The target was the phage head closure protein from Liquorilactobacillus.

Target sequence: MATKYTPSQMAKTADFGSVKSVQNKFSKAYIPTFVKQFTLHYAPVKRTLTQTIMLAETTLADSKIIAVRHNPKLEESMKVQIGKDTYSIEDISIDETNEYITYDFVTISKVKKGGA

Starting antibody Fv, with each chain numbered sequentially (H: marks heavy-chain residues, L: light-chain residues, and target residues have no prefix): VH: EVQLQESGPSLVKPSQTLSLTCSVTGDSVTSDNWSWIRKFPGNKLEYMGYILSSGKTGYHPSLKSRISITRDTSKNQYYLQLNSVTTEDTATYYCARKDLDYWGQGTSVTVSS VL: DIVLTQSPATLSVTPGDSVSLSCRASQSVFDYFHWYQQKSHESPRLLIKYADLRESGIPSRFSGSGSGTDFTLSINSVETEDFGMYFCQQSETERPTFGGGTKLEIK

Backbone model:
């Protein structure tokens, strides 16, 4: 079944980019810093109960899925920042439906600070 | 290499139907998505509509009552029909792949009595 | 519909000059934004897709930047074959729209 999102359903934004070591001007220490490349609107994608149960005992139990318009710049090596939280991309699933507007489904997991 | 070429009449009388053909080589008309665009005198471009590989179509709202985009898989062609034309439909018409990465040469159409 | 406003309408330069062409959208199109070149008696040619991705076969002197509502096409050291019309286009919606164009002409 084809998935279609309205502009209002995709009101939230997410920043896509990378994390780079940037020297702090005052302490001279290198600090992991998110460097944005672009911003996309997204909609949260709700998992079914069956999908949630299947993932409960995996490393993806706390992951979530966001939908964005298809964008060839997306790469699994990127990080995603939503608000103050940084996420790693676990998977990018391309919408193979034959619609005019298609979406990429991005599975993301929160990056734990300090334990990196 | 994908190539597109428009063909059809260069002069159409008001109230008649404008019919144009786009011949596609280097790609299958049924395996990709295709568009019609027109450029009015004065360099204004208008996206008219599309036909997807599934056969599904979509049209500019101002044209929806008059436009039809169809295809013929045996000839590897797709078509534009624009009914009830007026002089305001005078333009250069282009066929293009949906992502607008490949364009035909364009065909000039004048609507005049 | 999303209105794209290009400026300047005409840009007169000498070959070797570096120039920037501007396009502003009436609402955010994020990076669903593209640049085209059209020379006299030719069809449009895609130059830059998704704001900053150069299409295959396009010289490296062309580059794009911007996101959201403000976009720039830059040409580093204009060559004689670069003169012509430049159009911006958004694909954020199912109703793509084009800018009115910038004419790049020899001074």
């Amino acid at each position: 079944m084809a998935t279609k999102y309205t502009p209002s359903q995709m009101a939230k934004t997410a920043d896509f980019g990378s994390v780079k070591s940037v020297q702090n001007k005052f302490s001279k220490a290198y600090i992991p810093t998110f460097v944005k490349q672009f911003t996309l609107h997204y909609a949260p994608v709700k998992r079914t109960l069956t999908q949630t149960i299947m993932l409960a005992e995996t490393t993806l139990a706390d992951s979530k899925i966001i939908a964005v318009r298809h964008n060839p710049k997306l790469e699994e090596s990127m990080k995603v920042q939503i608000g103050k939280d940084t996420y790693s991309i676990e998977d990018i699933s391309i919408d193979e439906t034959n619609e005019y507007i298609t979406y990429d489904f991005v599975t993301i997991s929160k990056v734990k600070k300090g334990g990196a | 290499e994908v190539q597109l070429q428009e063909s059809g009449p260069s002069l159409v009388k008001p109230s008649q139907t404008l019919s144009l053909t786009c011949s596609v080589t280097g790609d299958s008309v049924t395996s990709d998505n295709w568009s019609w665009i027109r450029k009015f005198p004065g360099n204004k471009l208008e996206y008219m509509g599309y036909i997807l590989s599934s056969g599904k179509t979509g049209y500019h709202p101002s044209l929806k009552s008059r436009i039809s985009i169809t295809r013929d898989t045996s000839k590897n062609q797709y078509y534009l029909q624009l009914n009830s034309v007026t002089t305001e439909d005078t333009a250069t018409y282009y066929c293009a792949r949906k992502d607008l990465d490949y364009w035909g040469q364009g065909t000039s159409v004048t609507v005049s009595s | 519909d999303i209105v794209l406003t290009q400026s300047p309408a005409t840009l007169s330069v000498t070959p070797g000059d570096s120039v920037s062409l501007s396009c502003r959208a009436s609402q955010s199109v994020f990076d669903y934004f593209h640049w085209y070149q059209q020379k006299s008696h030719e069809s449009p040619r895609l130059l830059i897709k998704y704001a900053d991705l150069r299409e295959s076969g396009i010289p490296s002197r062309f580059s794009g930047s911007g996101s959201g509502t403000d976009f720039t096409l830059s040409i580093n050291s204009v060559e004689t074959e670069d003169f012509g019309m430049y159009f911006c286009q958004q694909s954020e919606t199912e109703r793509p729209t084009f800018g009115g164009g910038t004419k790049l002409e020899i001074k």

All structures and binding effects reported here were predicted by computation, and none were measured.

Mutating L:glutamate 94 to phenylalanine was a large predicted loss for binding. In CDR-L3 of the template, the best design so far, L:Glu94 formed a salt bridge with Lys4 and lay against Tyr100 and Ile101. Phenylalanine could not pair with lysine, and its ring may have fitted poorly, but the mutant gave no reliable pose to check this against.

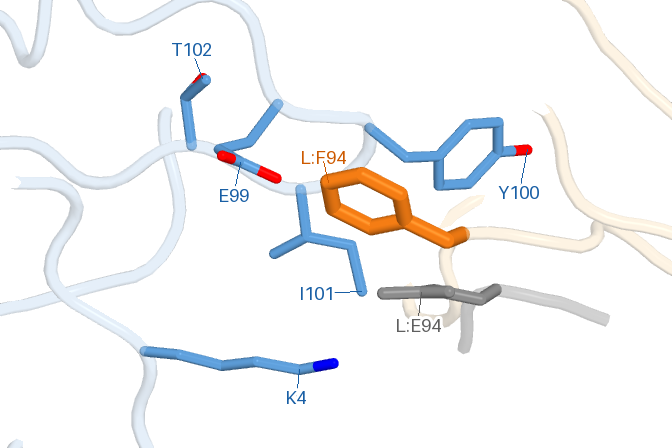
L:glutamate 94 to phenylalanine, overlaid on the template's pose near Lys4, Tyr100 and Ile101, with the old side chain gray, the new one orange and target residues blue. In every panel, a dashed line is a polar contact in that particular model; the discussion ignores those that don't recur across predictions.

For H:aspartate 32 to threonine, the computed verdict was neutral. Neither side chain at this CDR-H1 position kept a steady hold on the target. Elsewhere, H:Tyr47 took over from H:Lys98 in contacting Tyr100, and H:Ser53 settled against Asn98, shifts that apparently balanced out. The template was kept.

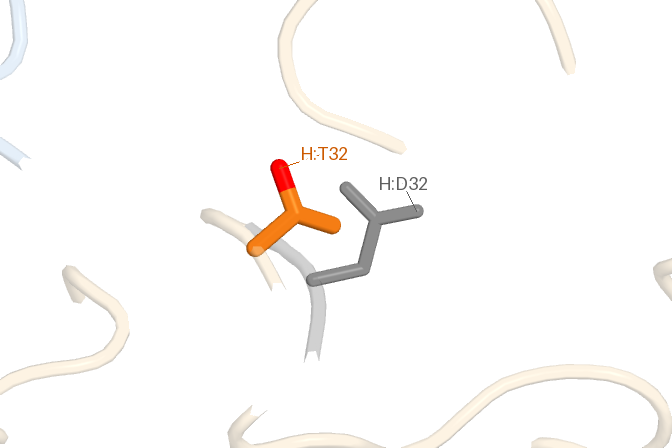
H:aspartate 32 to threonine, with no target residue near enough to draw.

The L:serine 91 to valine mutant was predicted to bind on par with the template, and was not adopted. This CDR-L3 residue hydrogen-bonded to Arg69 through its backbone, so valine could do the same. It added no contact of its own, and the bond from H:Lys98 to the Tyr100 backbone lapsed at little apparent cost.

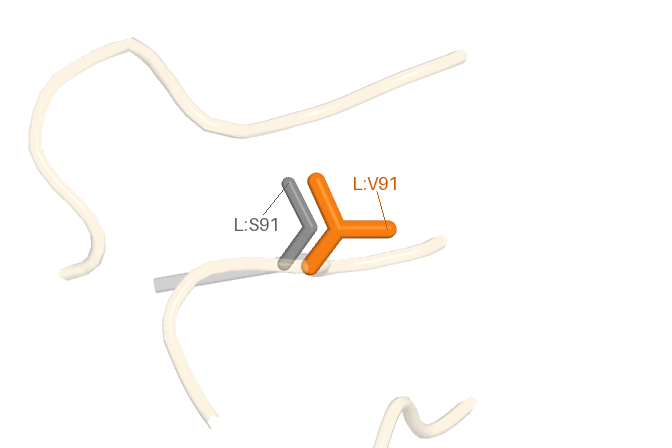
L:serine 91 to valine, with no target residue within drawing range.

Upon mutation of L:aspartate 31 to arginine and L:tyrosine 50 to serine, the complex was predicted to form far less readily. L:Asp31 in CDR-L1 had hydrogen-bonded to Asn71 and formed a salt bridge with Lys73. L:Tyr50 in CDR-L2 had rested on Pro72, with its backbone bonded to Lys73. Charge reversal beside a lysine and removal of a ring were both plausible causes, but they came together and no dependable pose emerged.

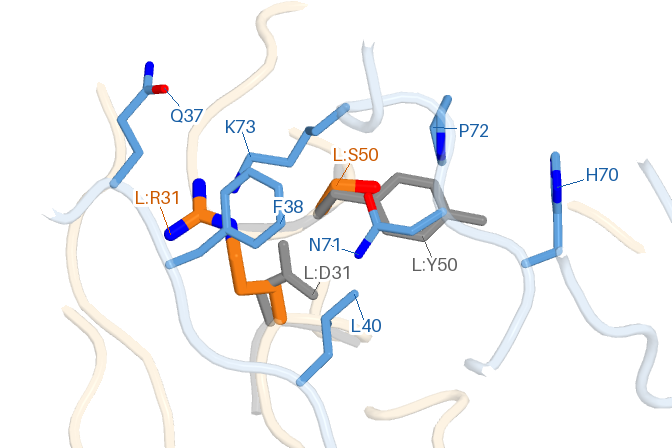
L:aspartate 31 to arginine and L:tyrosine 50 to serine, overlaid on the template's pose beside Asn71, Pro72 and Lys73.

Changing H:serine 53 to arginine was binding-neutral in the model. The serine, in CDR-H2, had hydrogen-bonded to Asn98, whereas arginine only grazed Thr97 and Asn98. That bond therefore seemed dispensable, and the template stayed unchanged.

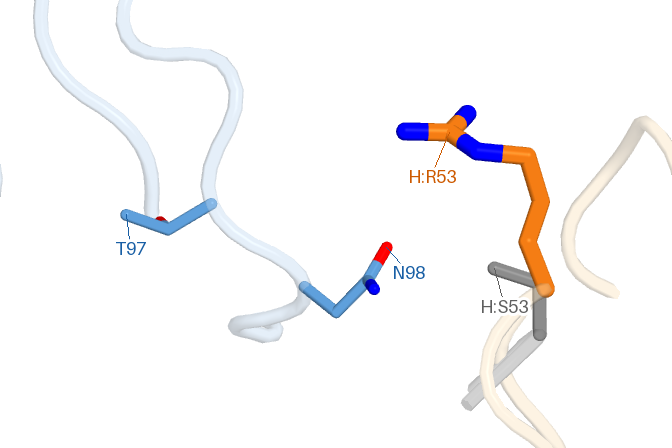
H:serine 53 to arginine, near Thr97 and Asn98.

Looking at L:tyrosine 50 to glutamate, the predicted verdict was unfavorable. A negative charge might seem suited to nearby Lys73, but it came at the price of the ring that had covered Pro72. Aromatic rings pack well against proline, which may have mattered more, although the mutant's pose was too uncertain to tell.

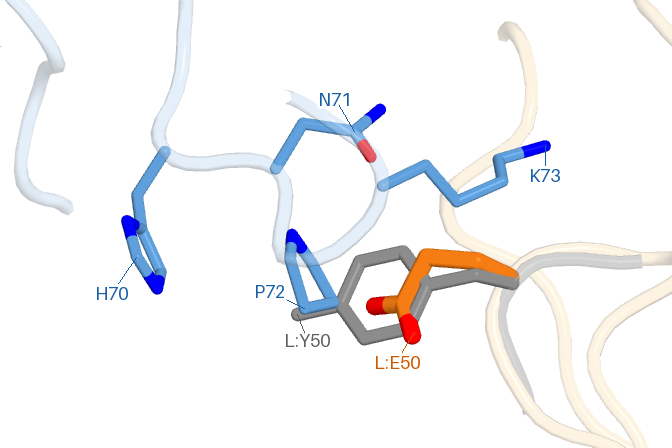
L:tyrosine 50 to glutamate, beside Asn71, Pro72 and Lys73.

The mutant combining H:aspartate 32 to threonine with H:leucine 52 to glutamate was predicted to bind more strongly, and it became the template. H:Leu52 in CDR-H2 had leaned on Asn98, Glu99 and Tyr100. Glutamate still lay against the latter two and added a hydrogen bond to the Tyr100 backbone, which leucine's side chain cannot make. H:Thr32 merely brushed Asn98.

Around them, H:Asn33 bonded to the Glu99 backbone and H:Tyr47 met Tyr100, while the H:Ser53–Asn98 and H:Lys98–Tyr100 hydrogen bonds and the H:Lys56–Glu99 salt bridge disappeared. Because threonine alone had been neutral, the glutamate probably drove the gain, though it may have needed its partner.

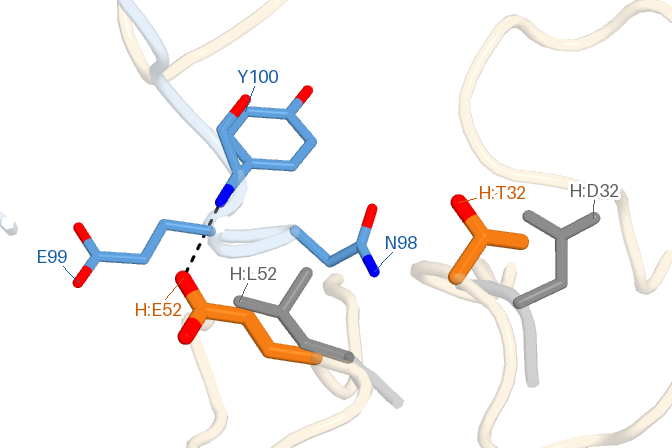
H:leucine 52 to glutamate and H:aspartate 32 to threonine, with Asn98, Glu99 and Tyr100.

With L:aspartate 31 changed to serine, the modelled complex formed less readily. Serine preserved the hydrogen bond to Asn71 but lost the salt bridge to Lys73, and new packing of H:Asn33 on Tyr100 did not compensate. This suggested that the position needed negative charge as well as polarity.

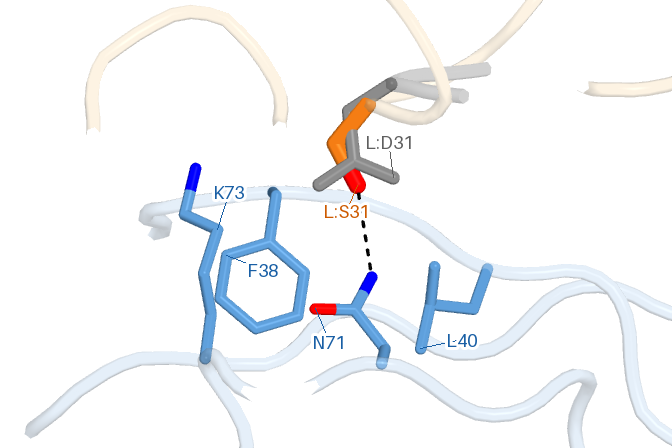
L:aspartate 31 to serine, near Asn71 and Lys73.

Pairing L:aspartate 31 to serine with L:aspartate 52 to proline was a large loss for predicted binding. Both aspartates had formed salt bridges with Lys73, and without them the antibody could not be placed reliably. The drop exceeded that of the serine alone, which implicated the proline, perhaps through the further loss of charge or through strain on the CDR-L2 backbone.

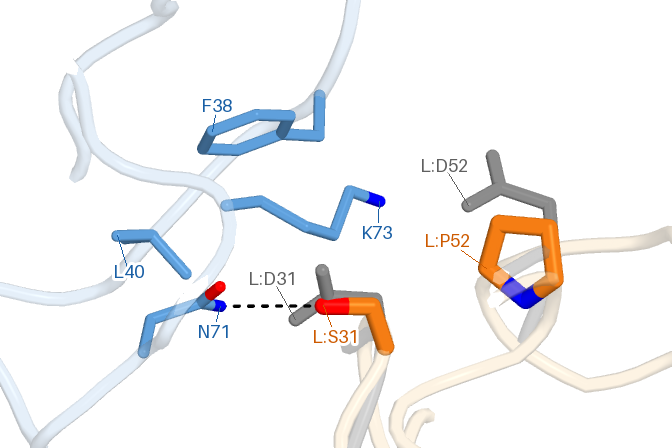
L:aspartate 31 to serine and L:aspartate 52 to proline, overlaid with the old side chains near Asn71 and Lys73.

For L:leucine 53 to tyrosine, the computed verdict was unfavorable. This CDR-L2 leucine had packed against Lys73, whose long hydrocarbon stem suits an aliphatic neighbor. Tyrosine made no lasting contact, and that loss apparently outweighed new contacts from H:Asn33 and H:Tyr47 to Tyr100.

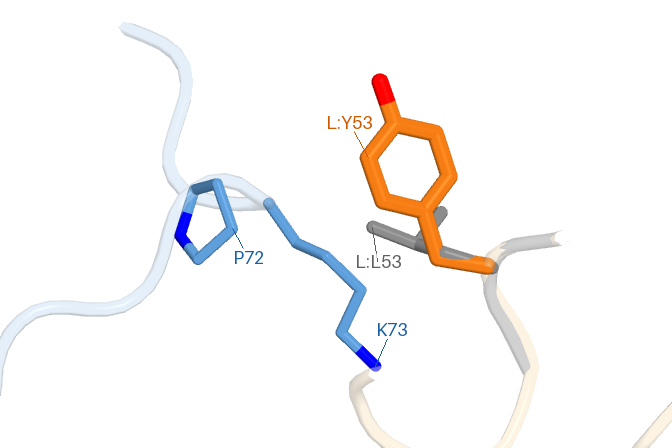
L:leucine 53 to tyrosine, beside Pro72 and Lys73.

The mutant carrying H:threonine 32 to asparagine and L:glutamate 94 to glycine had far weaker predicted binding than the template. H:Asn32 skimmed Asn98 much as threonine had. In this template L:Glu94 packed on Ile101, and glycine exchanged that contact for a backbone hydrogen bond to Tyr100. Lost packing and a looser CDR-L3 were plausible causes, but neither mutation was tested alone.

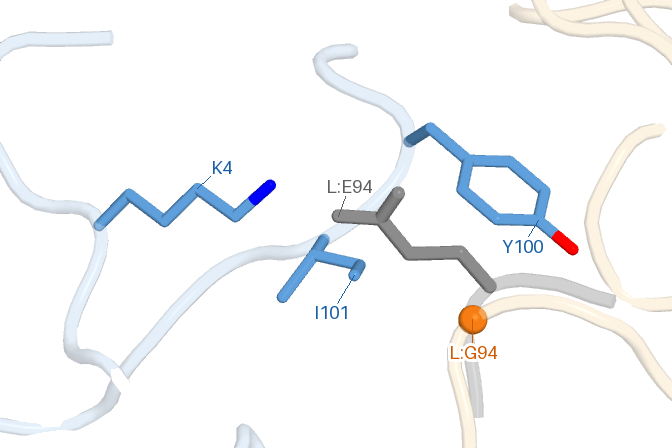
L:glutamate 94 to glycine, near Lys4, Tyr100 and Ile101.

Upon mutation of L:glutamate 92 to aspartate, the complex was predicted to form more readily, and this mutant became the template. The CDR-L3 residue kept its backbone bond to Arg69 and gained a hydrogen bond to His41. Shortening the side chain by one carbon probably placed the carboxylate better for the histidine. The gain came despite H:Lys56 moving close to the like-charged Lys4.

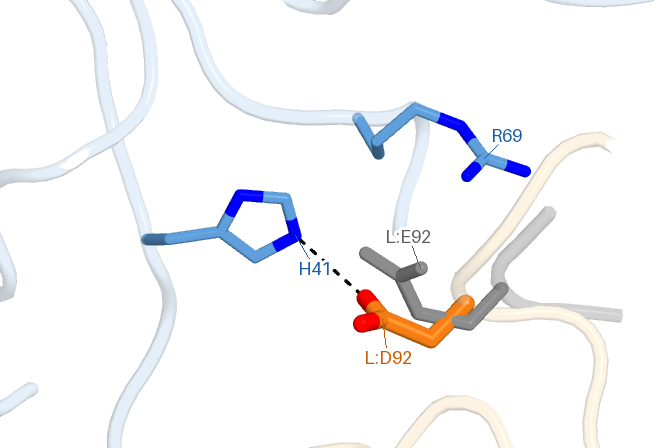
L:glutamate 92 to aspartate, with His41 and Arg69.

Mutating L:tyrosine 32 to asparagine together with L:tyrosine 50 to lysine was a large predicted loss. L:Tyr32 in CDR-L1 had packed against Leu40, Arg69 and Asn71 and bonded to the Arg69 backbone, while L:Tyr50 had covered Asn71, Pro72 and Lys73. The mutant lacked both rings and introduced a positive charge near Lys73. It yielded no trustworthy pose, and the damage could not be assigned to either mutation.

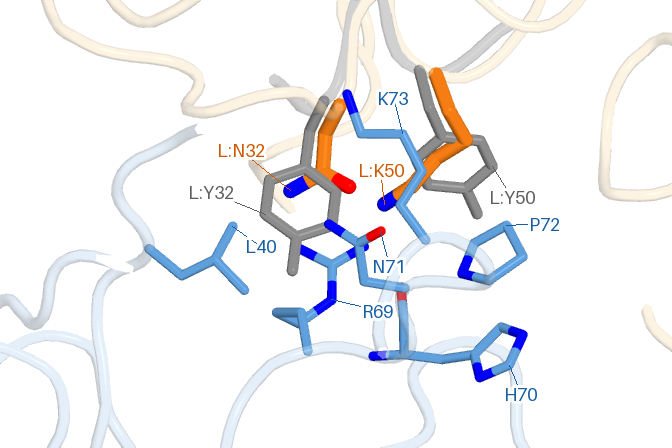
L:tyrosine 32 to asparagine and L:tyrosine 50 to lysine, overlaid on the template's pose near Leu40, Arg69, Asn71, Pro72 and Lys73.

Looking at H:asparagine 33 to arginine with H:serine 53 to alanine, the predicted verdict was strongly unfavorable. In CDR-H1, arginine retained the bond to the Glu99 backbone and also packed on Tyr100 and bonded to its backbone. Alanine gave up the packing and the bond to the Asn98 backbone that serine made in this template.

L:Asp92 gained a salt bridge with Arg69, and L:Thr93 and L:Glu94 reached Tyr100. However, H:Tyr47 and H:Glu52 stopped packing on Tyr100, and L:Tyr32 left Asn71. The bulky arginine may have displaced useful neighbors, but this mixed picture did not clearly explain so large a drop.

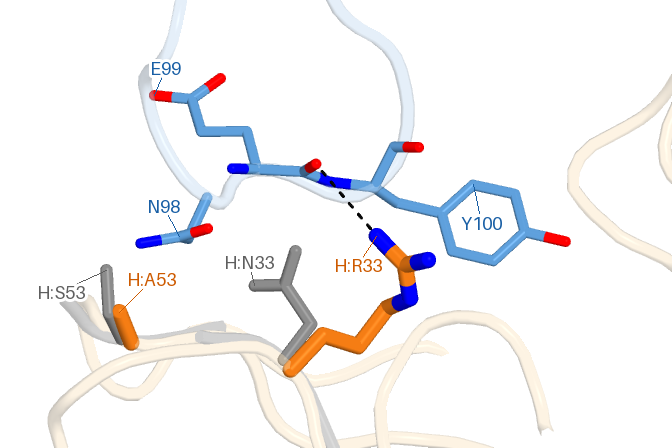
H:asparagine 33 to arginine and H:serine 53 to alanine, with Asn98, Glu99 and Tyr100.

The L:serine 91 to tryptophan mutant was predicted to bind more strongly than the template, and replaced it. Tryptophan kept the backbone bond to Arg69 and packed against Tyr100, which neither serine nor valine had reached, so its large ring probably filled unused space. L:Glu94 also bonded to the Ala2 backbone, rested on Thr3 and used its own backbone to bond to Tyr100. The close approach of H:Lys56 to Lys4 was relieved.

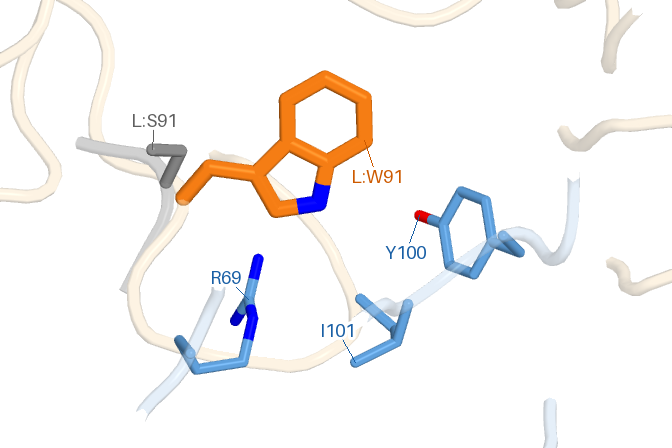
L:serine 91 to tryptophan, with Arg69, Tyr100 and Ile101.

This mutant was the best design overall, carrying H:Thr32, H:Glu52, L:Trp91 and L:Asp92. Its interface was modelled with confidence, and its predicted binding was far better than that of the starting antibody.

Final sequence: VH: EVQLQESGPSLVKPSQTLSLTCSVTGDSVTSTNWSWIRKFPGNKLEYMGYIESSGKTGYHPSLKSRISITRDTSKNQYYLQLNSVTTEDTATYYCARKDLDYWGQGTSVTVSS VL: DIVLTQSPATLSVTPGDSVSLSCRASQSVFDYFHWYQQKSHESPRLLIKYADLRESGIPSRFSGSGSGTDFTLSINSVETEDFGMYFCQQWDTERPTFGGGTKLEIK

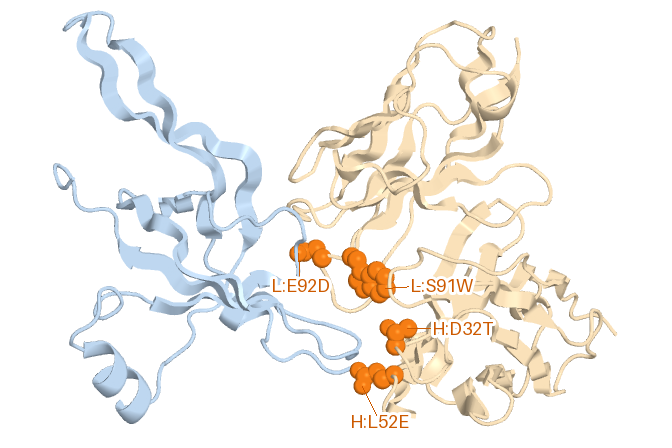
The final complex, with the target pale blue, the binder pale orange and the side chains that differ from the start shown as orange spheres.

Taken together, the predictions favored a binder that gripped two target loops. At Asn98 to Tyr100, they favored aromatics around Tyr100 (L:Trp91, H:Tyr47 and H:Tyr50) and polar side chains able to bond to the target's backbone (H:Glu52 and H:Asn33). From Arg69 to Lys73, they favored tyrosines at L:32 and L:50 for packing, with aspartates at L:31 and L:52 and leucine at L:53 surrounding Lys73. A short acidic side chain at L:92 suited His41, and glutamate remained the best residue tried at L:94, near the target's N-terminus.

The changes to avoid, by these predictions, were removing negative charge near Lys73, replacing the light-chain tyrosines with non-aromatic residues, and putting a ring at L:53 or L:94. Glycine at L:94 and arginine at H:33 were also suspect, though each was tried only alongside another mutation. Extra bulk helped at L:91 only when it reached Tyr100, and new contacts did not ensure better predicted binding when established ones were lost.